# Recognition of an EscG/YscG/SsaH co-chaperone by a helical minibinder

Target sequence: MSPPSFPRLIVELSFAAVSQRLRPEVKEILAALPDWIDDPQQLARCEAMLLYSLGRYRAAAKRLAKLSADDCVQLRGLVLMKTQQMPNSLTPPESCS

Starting binder sequence: SLDELFERLAEIVRKLWRRVRESGKEADREKAKEILRILIKAVMKIPSGDVDIREEIEELRELAKTSSPKVREPILEIIAAFEEFIEEAEEQ

Predicted complex (target, then binder):
């Protein structure tokens, strides 16, 4: 059984690995997440973020579907836009970039 | 304890990346990436019951020698957290 603080550590490591483009490490973390996180909602959030960073947008959407619509709103927008346009333009449409 | 280790590491990782971002130096970013690789390798061993992370600790010590003060402090904190964890595990 995973200790309660382990999901927090995994989230921080995941953010860092994604931001630094450490794709092999992201894949390794993703594969291990089901063994480390017991809370289904926390698991879905972490998996969706990592899948998105790897370019697996449909898989990320599948994980997000397990969460309420008001959970992970930013990531949901990212997933949608990545399949249609320049996904790195996550900022709201009004910000133009 | 394992829970204490993970809580400390999470705080240290957050501090490290804040400092790297504020620094803006490529050298600090490269060191932080190496720290992250080592940390992930070590953390992957622990839930499976493998507490032999002394190689990872030695790698961190080597990185600290060539790291800026802003990056070195988090490295030393990670080492301390790992060493306390190993010490507890060896007492059992």
């Amino acid at each position: 059984m995973s200790p309660p603080s382990f999901p927090r550590l995994i989230v921080e490591l995941s953010f860092a690995a994604v931001s630094q483009r450490l794709r092999p490490e992201v894949k390794e973390i993703l594969a291990a997440l089901p063994d480390w996180i017991d809370d289904p909602q926390q698991l879905a959030r972490c998996e969706a973020m990592l899948l998105y960073s790897l370019g697996r947008y449909r898989a990320a959407a599948k994980r997000l579907a397990k969460l309420s619509a008001d959970d992970c709103v930013q990531l949901r927008g990212l997933v949608l836009m990545k399949t249609q346009q320049m996904p790195n333009s996550l900022t709201p449409p009004e910000s133009c970039s | 304890s394992l829970d204490e280790l993970f809580e400390r590491l999470a705080e240290i990782v957050r501090k490290l990346w804040r400092r790297v971002r504020e620094s803006g130096k490529e050298a600090d970013r490269e060191k932080a990436k190496e720290i992250l690789r080592i940390l992930i390798k070590a953390v992957m061993k622990i839930p499976s019951g493998d507490v032999d992370i002394r190689e990872e600790i030695e790698e961190l010590r080597e990185l600290a020698k060539t790291s800026s003060p802003k990056v070195r402090e988090p490295i030393l904190e990670i080492i301390a957290a790992f060493e306390e964890f190993i010490e507890e595990a060896e007492e059992q």

The target was an EscG/YscG/SsaH family type III secretion needle protein co-chaperone from Pseudomonadota. Its largely helical site combined a hydrophobic surface (Phe6, Leu9, Leu13, Ala16, Ile29, Trp36) with polar residues such as Ser5, Glu12, Gln20 and Glu25, and a loop carrying Arg21 and Leu22. The 92-residue binder met it with helices 1 and 2.

All structures and binding effects were computed, and experiments might show otherwise. Each binder mutant was compared with the baseline, the best design up to that point.

## p.Val13Ile

The mutation was predicted to leave binding essentially unchanged. In helix 1, Val13 lay against target Glu12 and Leu13, whereas the larger isoleucine retained only Leu13. Valine was kept.

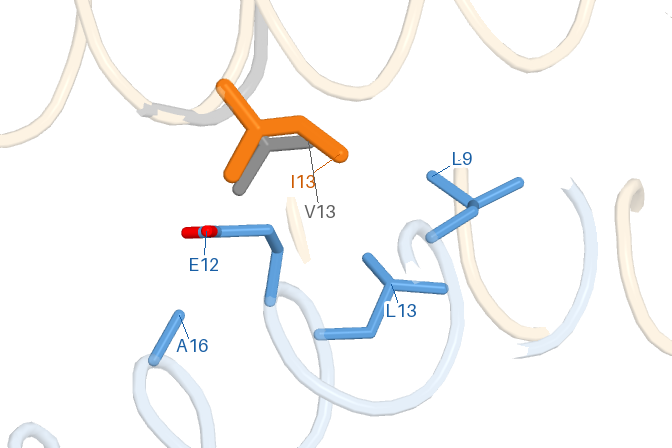
Binder p.Val13Ile, with the old side chain gray, the new one orange, and target Leu9, Glu12, Leu13 and Ala16 blue. Only one of the repeated predictions is pictured each time, with dashes for its possible hydrogen bonds; the text goes by what most predictions agree on, which may be fewer bonds.

## p.Arg29Gly

Predicted affinity held steady with glycine at this helix 2 position. Arginine had rested on target Gln20, which glycine only grazed, suggesting that this packing contributed little. The baseline stood.

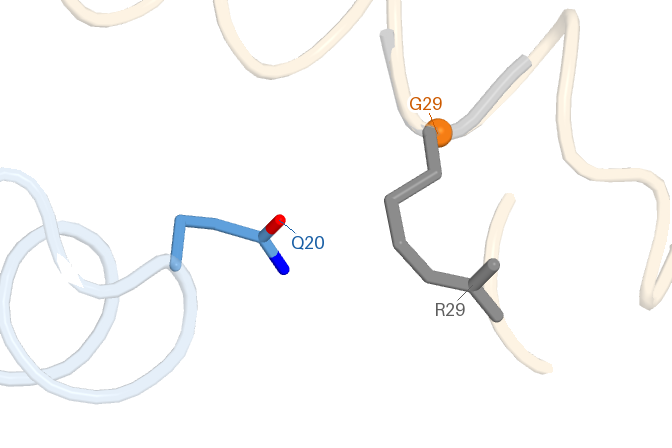
Binder p.Arg29Gly beside target Gln20.

## p.Asp3Ile + p.Val43Leu

This pair was predicted to destabilize the complex and was discarded. Asp3 in helix 1 had hydrogen-bonded to target Ser5, while Val43 in helix 2 sat against target Phe6, Leu9 and Leu13. The mutant could not be placed reliably on the target. Isoleucine cannot form side-chain hydrogen bonds, and leucine may have crowded the hydrophobic surface, but neither effect was isolated.

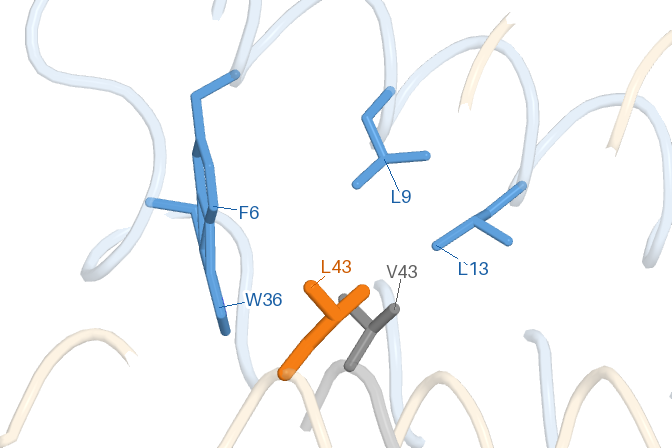
Binder p.Val43Leu among target Phe6, Leu9, Leu13 and Trp36.

## p.Leu2Asn

Asparagine near the start of helix 1 made no appreciable difference to predicted binding and was not retained. Leucine's contact with target Pro3 disappeared, as did that between binder Val13 and target Glu12, so both seemed dispensable.

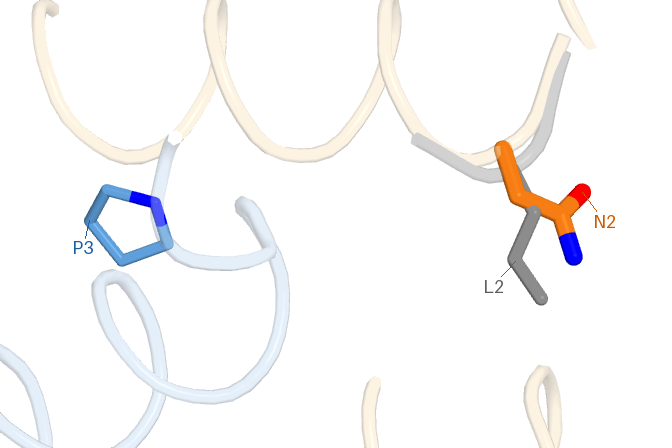
Binder p.Leu2Asn beside target Pro3.

## p.Leu2Ala + p.Phe6Tyr

The double mutant was predicted to bind about as tightly as the baseline, which stayed in place. Both helix 1 positions lost target Pro3, but tyrosine preserved phenylalanine's packing against target Ser5, Phe6 and Leu9, plausibly through the shared aromatic ring. Binder Ala10 and Val13 also parted from target Arg8 and Glu12, respectively.

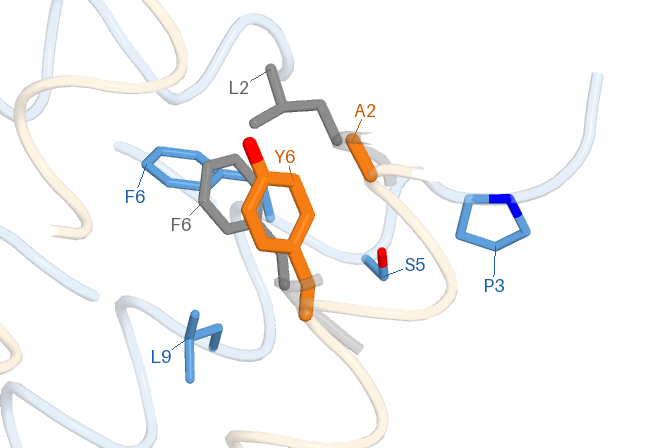
Binder p.Leu2Ala + p.Phe6Tyr with target Pro3, Ser5, Phe6 and Leu9.

## p.Arg29Gln

Modelled stability hardly moved with glutamine, and it was not adopted. Packing against target Gln20 dwindled, and binder Ile40 lost target Ile29. As with glycine, removing the positive charge appeared to cost little.

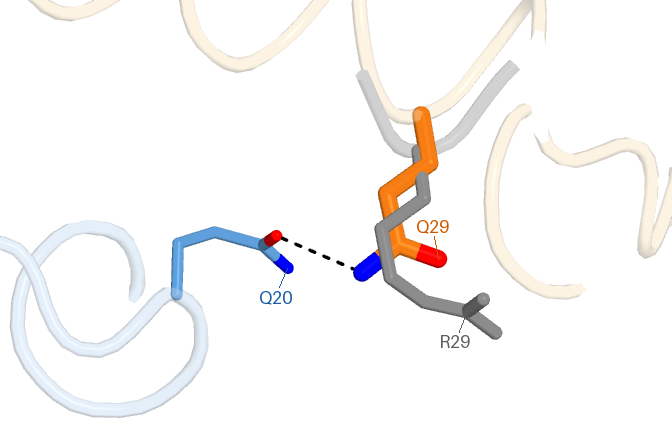
Binder p.Arg29Gln beside target Gln20.

## p.Arg29Ile + p.Leu36Phe

Together, these helix 2 mutations were predicted to be neutral and were left behind. Ile29 only brushed target Gln20. Phe36 kept leucine's contacts with target Leu13 and Ala16 but exchanged Ala17 and Leu22 for Gln20. Elsewhere, binder Trp17 gained target Ser19, and binder Val43 lost target Leu9. The ring seemed to redistribute packing without improving it.

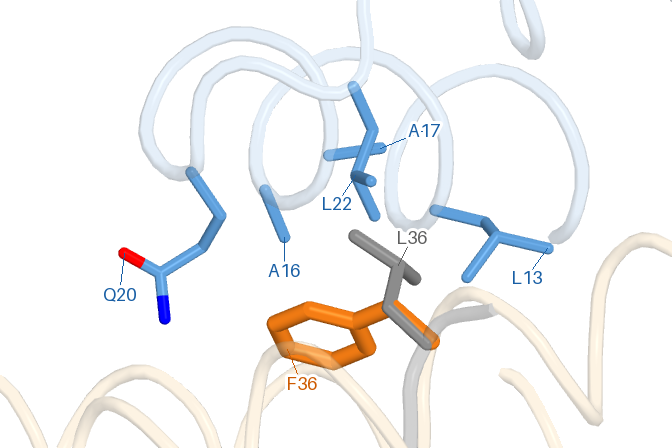
Binder p.Leu36Phe among target Leu13, Ala16, Ala17, Gln20 and Leu22.

## p.Trp17Phe

A smaller aromatic residue in helix 1 left predicted affinity much the same. Phenylalanine covered target Ala16 and Gln20 as tryptophan had, although binder Val13 lost target Glu12. The full indole appeared unnecessary, but the baseline was unchanged.

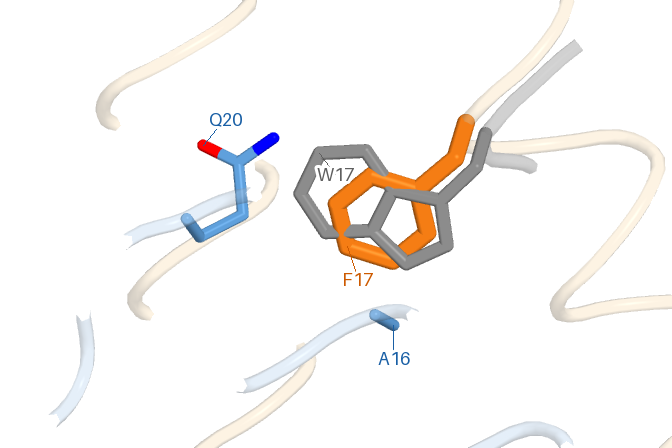
Binder p.Trp17Phe with target Ala16 and Gln20.

## p.Pro47Leu

This mutant was predicted to bind more weakly, so proline stayed. Pro47 in helix 2 had nestled against target Phe6 and Trp36, and its compact ring probably suited those aromatic surfaces or shaped the local backbone. No dependable bound arrangement emerged for the mutant, leaving the cause uncertain.

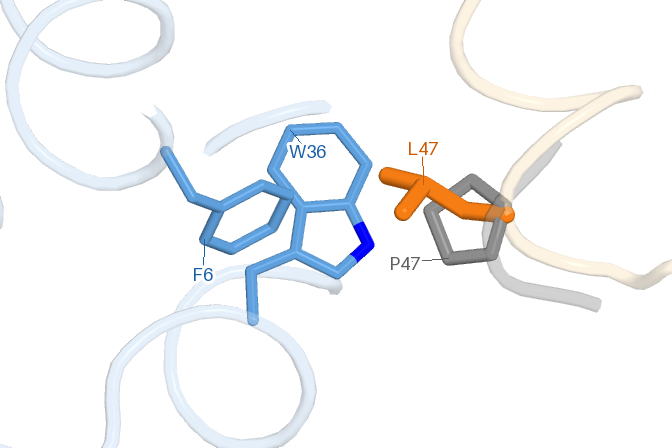
Binder p.Pro47Leu with target Phe6 and Trp36.

## p.Ala10Thr + p.Lys33Arg

This pair was predicted to stabilize the complex and became the baseline. In helix 1, alanine's packing against target Arg8 and Leu9 gave way to glancing threonine contacts. In helix 2, lysine had lain against target Gln20 and Leu22; arginine kept Gln20 and hydrogen-bonded to its backbone. A guanidinium group is well suited to backbone carbonyls and may explain the gain, although the mutations were not tested separately.

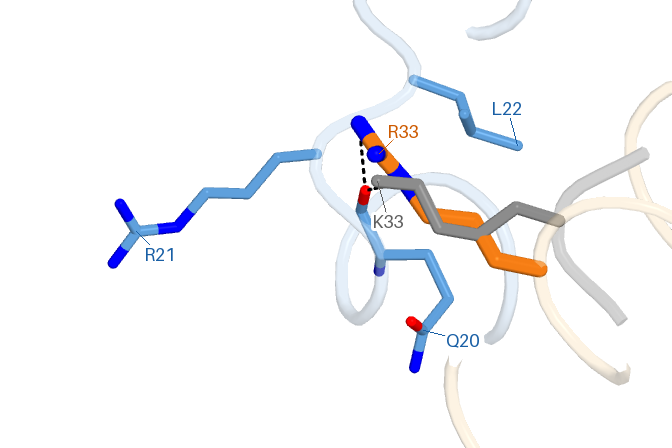
Binder p.Lys33Arg with target Gln20, Arg21 and Leu22.

## p.Asp3Glu

Lengthening the acidic side chain had no clear effect on predicted binding, and aspartate remained. Glutamate traded the hydrogen bonds to target Ser5 for packing against target Phe6. Binder Phe6 also lost Ser5, while it and binder Val43 reached target Trp36, perhaps in compensation.

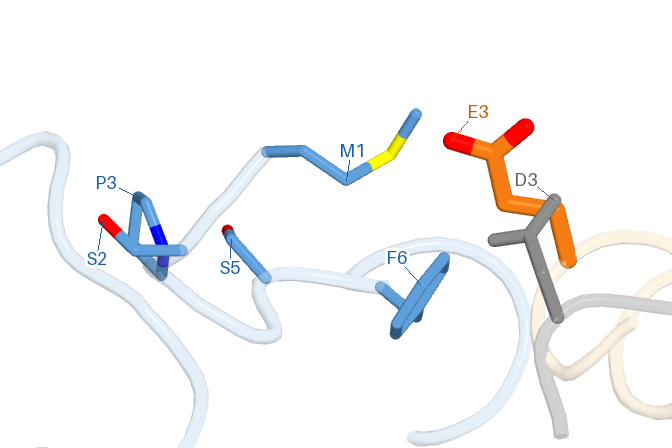
Binder p.Asp3Glu near target Pro3, Ser5 and Phe6.

## p.Arg33Glu + p.Arg37Ser

Weaker binding was predicted for this helix 2 mutant, which was dropped. Arg33's hydrogen bond to the target Gln20 backbone and Arg37's salt bridge with target Glu25 both vanished, leaving only marginal contacts. Charged glutamate cannot donate a hydrogen bond, and serine is short and uncharged, so either could have contributed.

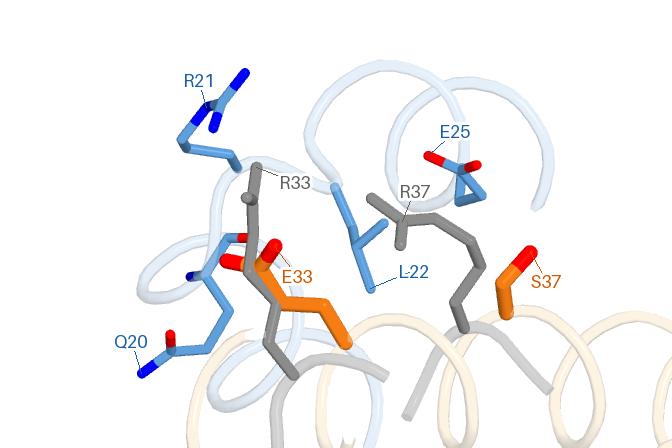
Binder p.Arg33Glu + p.Arg37Ser with target Gln20, Arg21, Leu22 and Glu25.

## p.Arg37Asn

The complex was predicted to be about as stable with asparagine, and the baseline held. The salt bridge to target Glu25 was lost, along with binder Ile40's contact with target Leu13. Binder Glu30 gained a possibly offsetting bridge to target Arg21, which also came near the like-charged binder Arg33. This tolerance hinted that Glu33 had been the costlier mutation in the preceding pair.

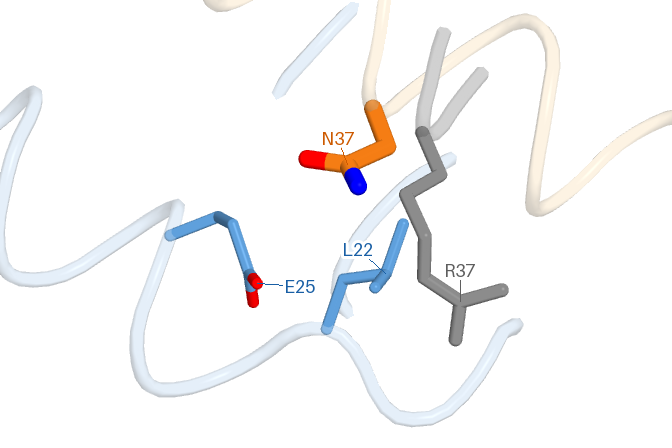
Binder p.Arg37Asn with target Leu22 and Glu25.

## p.Trp17Met

With methionine, the binder was predicted to bind far more tightly, and this mutant became the baseline. Met17 touched the same target residues as tryptophan, Ala16 and Gln20, so its own contacts did not explain the gain.

Elsewhere, binder Thr10 packed against target Glu12, binder Glu30 formed a salt bridge with target Arg21, and binder Arg33 added a hydrogen bond to that arginine's backbone. Binder Leu36 gave up target Ala17 and Leu22. Since phenylalanine had been neutral, a flexible, unbranched side chain may have let the helices settle in a way that neither rigid ring allowed.

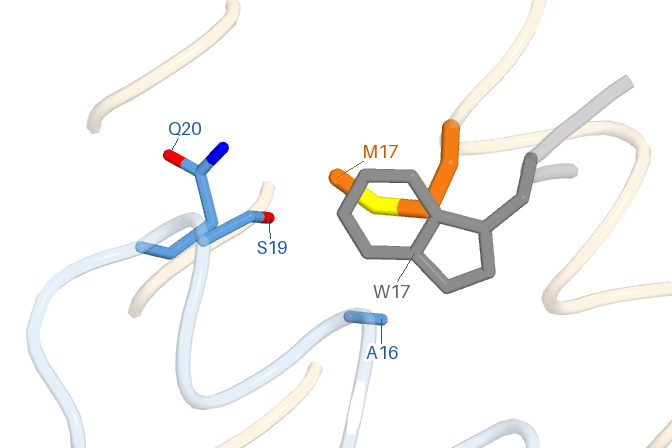
Binder p.Trp17Met with target Ala16, Ser19 and Gln20.

## p.Arg29Lys

This conservative mutation neither raised nor lowered predicted affinity appreciably and was not kept. Both side chains merely skimmed target Gln20, consistent with a peripheral position.

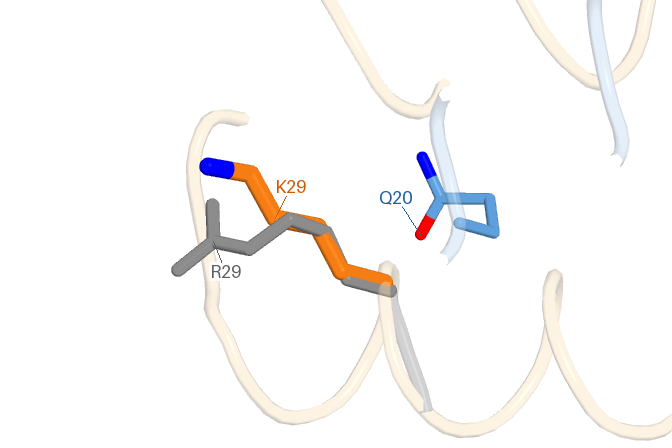
Binder p.Arg29Lys beside target Gln20.

## p.Arg33Lys + p.Pro47Gly

The combination was predicted to destabilize the complex and was rejected. Lysine still lay against target Gln20 and Leu22 but lacked arginine's hydrogen bonds to the Gln20 and Arg21 backbone. Glycine scarcely reached proline's partners, target Phe6 and Trp36. Binder Glu30 lost its salt bridge and binder Met44 lost target Ile29, while binder Leu36 and Val43 gained target Leu22 and Phe6, respectively. Both the polar network and the aromatic contact seemed to suffer, in unknown proportions.

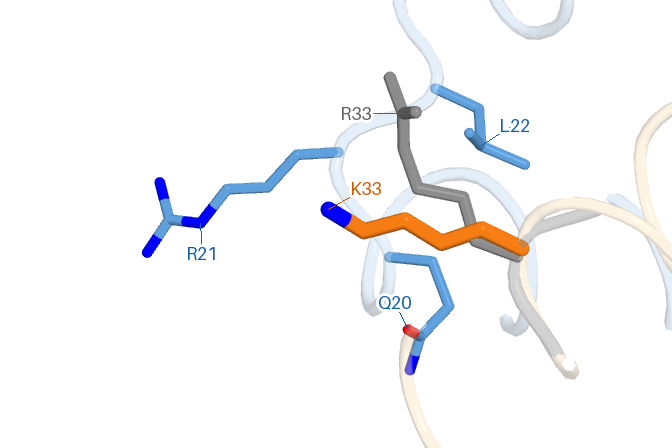
Binder p.Arg33Lys with target Gln20, Arg21 and Leu22.

## p.Ser48Asn

Predicted binding stayed level with asparagine in this helix 2 position, so serine was kept. Serine had no consistent partner, whereas asparagine hydrogen-bonded to target Trp36. The new bond may only have repaid the cost of displacing water.

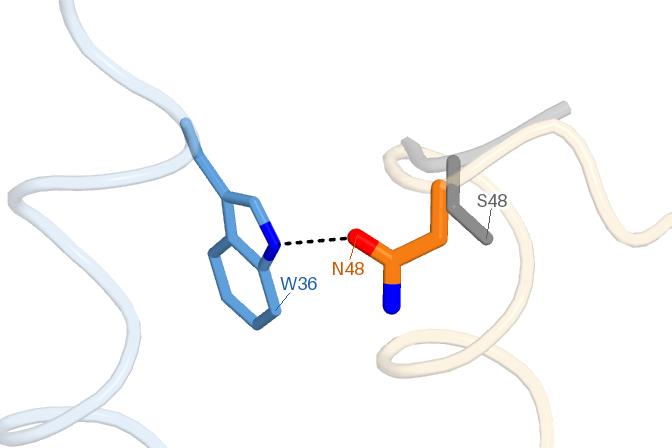
Binder p.Ser48Asn beside target Trp36.

## The resulting design

The best design carried p.Ala10Thr + p.Trp17Met + p.Lys33Arg. It was predicted to bind far more tightly than the starting binder, through a confidently modelled interface.

Final binder sequence: SLDELFERLTEIVRKLMRRVRESGKEADREKAREILRILIKAVMKIPSGDVDIREEIEELRELAKTSSPKVREPILEIIAAFEEFIEEAEEQ

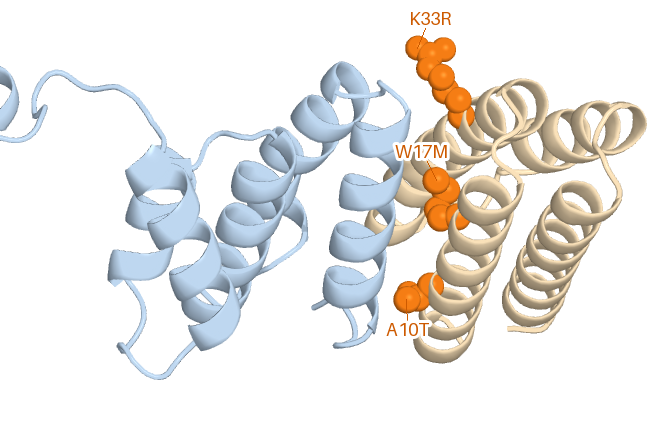
The final complex, with the target pale blue, the binder pale orange and the side chains that differ from the start as orange spheres.

## What the target favored

The predictions favored a hydrophobic core flanked by polar contacts. Binder Phe6, Leu9, Leu39, Ile40 and Val43 covered the target's Leu9 and Leu13 surface, while binder Met44 and Pro47 reached target Trp36. Binder Asp3, Arg14, Glu30 and Arg37 paired with target Ser5, Glu12, Arg21 and Glu25, respectively. Several of these positions were never mutated, so their roles rested on modelled contacts alone.

The clearest preferences in the binder were flexible methionine over an aromatic ring at position 17 and compact proline at 47. Arginine at 33, donating hydrogen bonds to the target backbone, also appeared favorable, although it arrived with Thr10 and was never varied alone. Positions 2 and 29 were permissive, and extra bulk at 13 or 36, or a new hydrogen bond at 48, brought no evident benefit. The predictions argued against replacing Pro47, removing Arg33 and Arg37 together, or combining Ile3 with Leu43.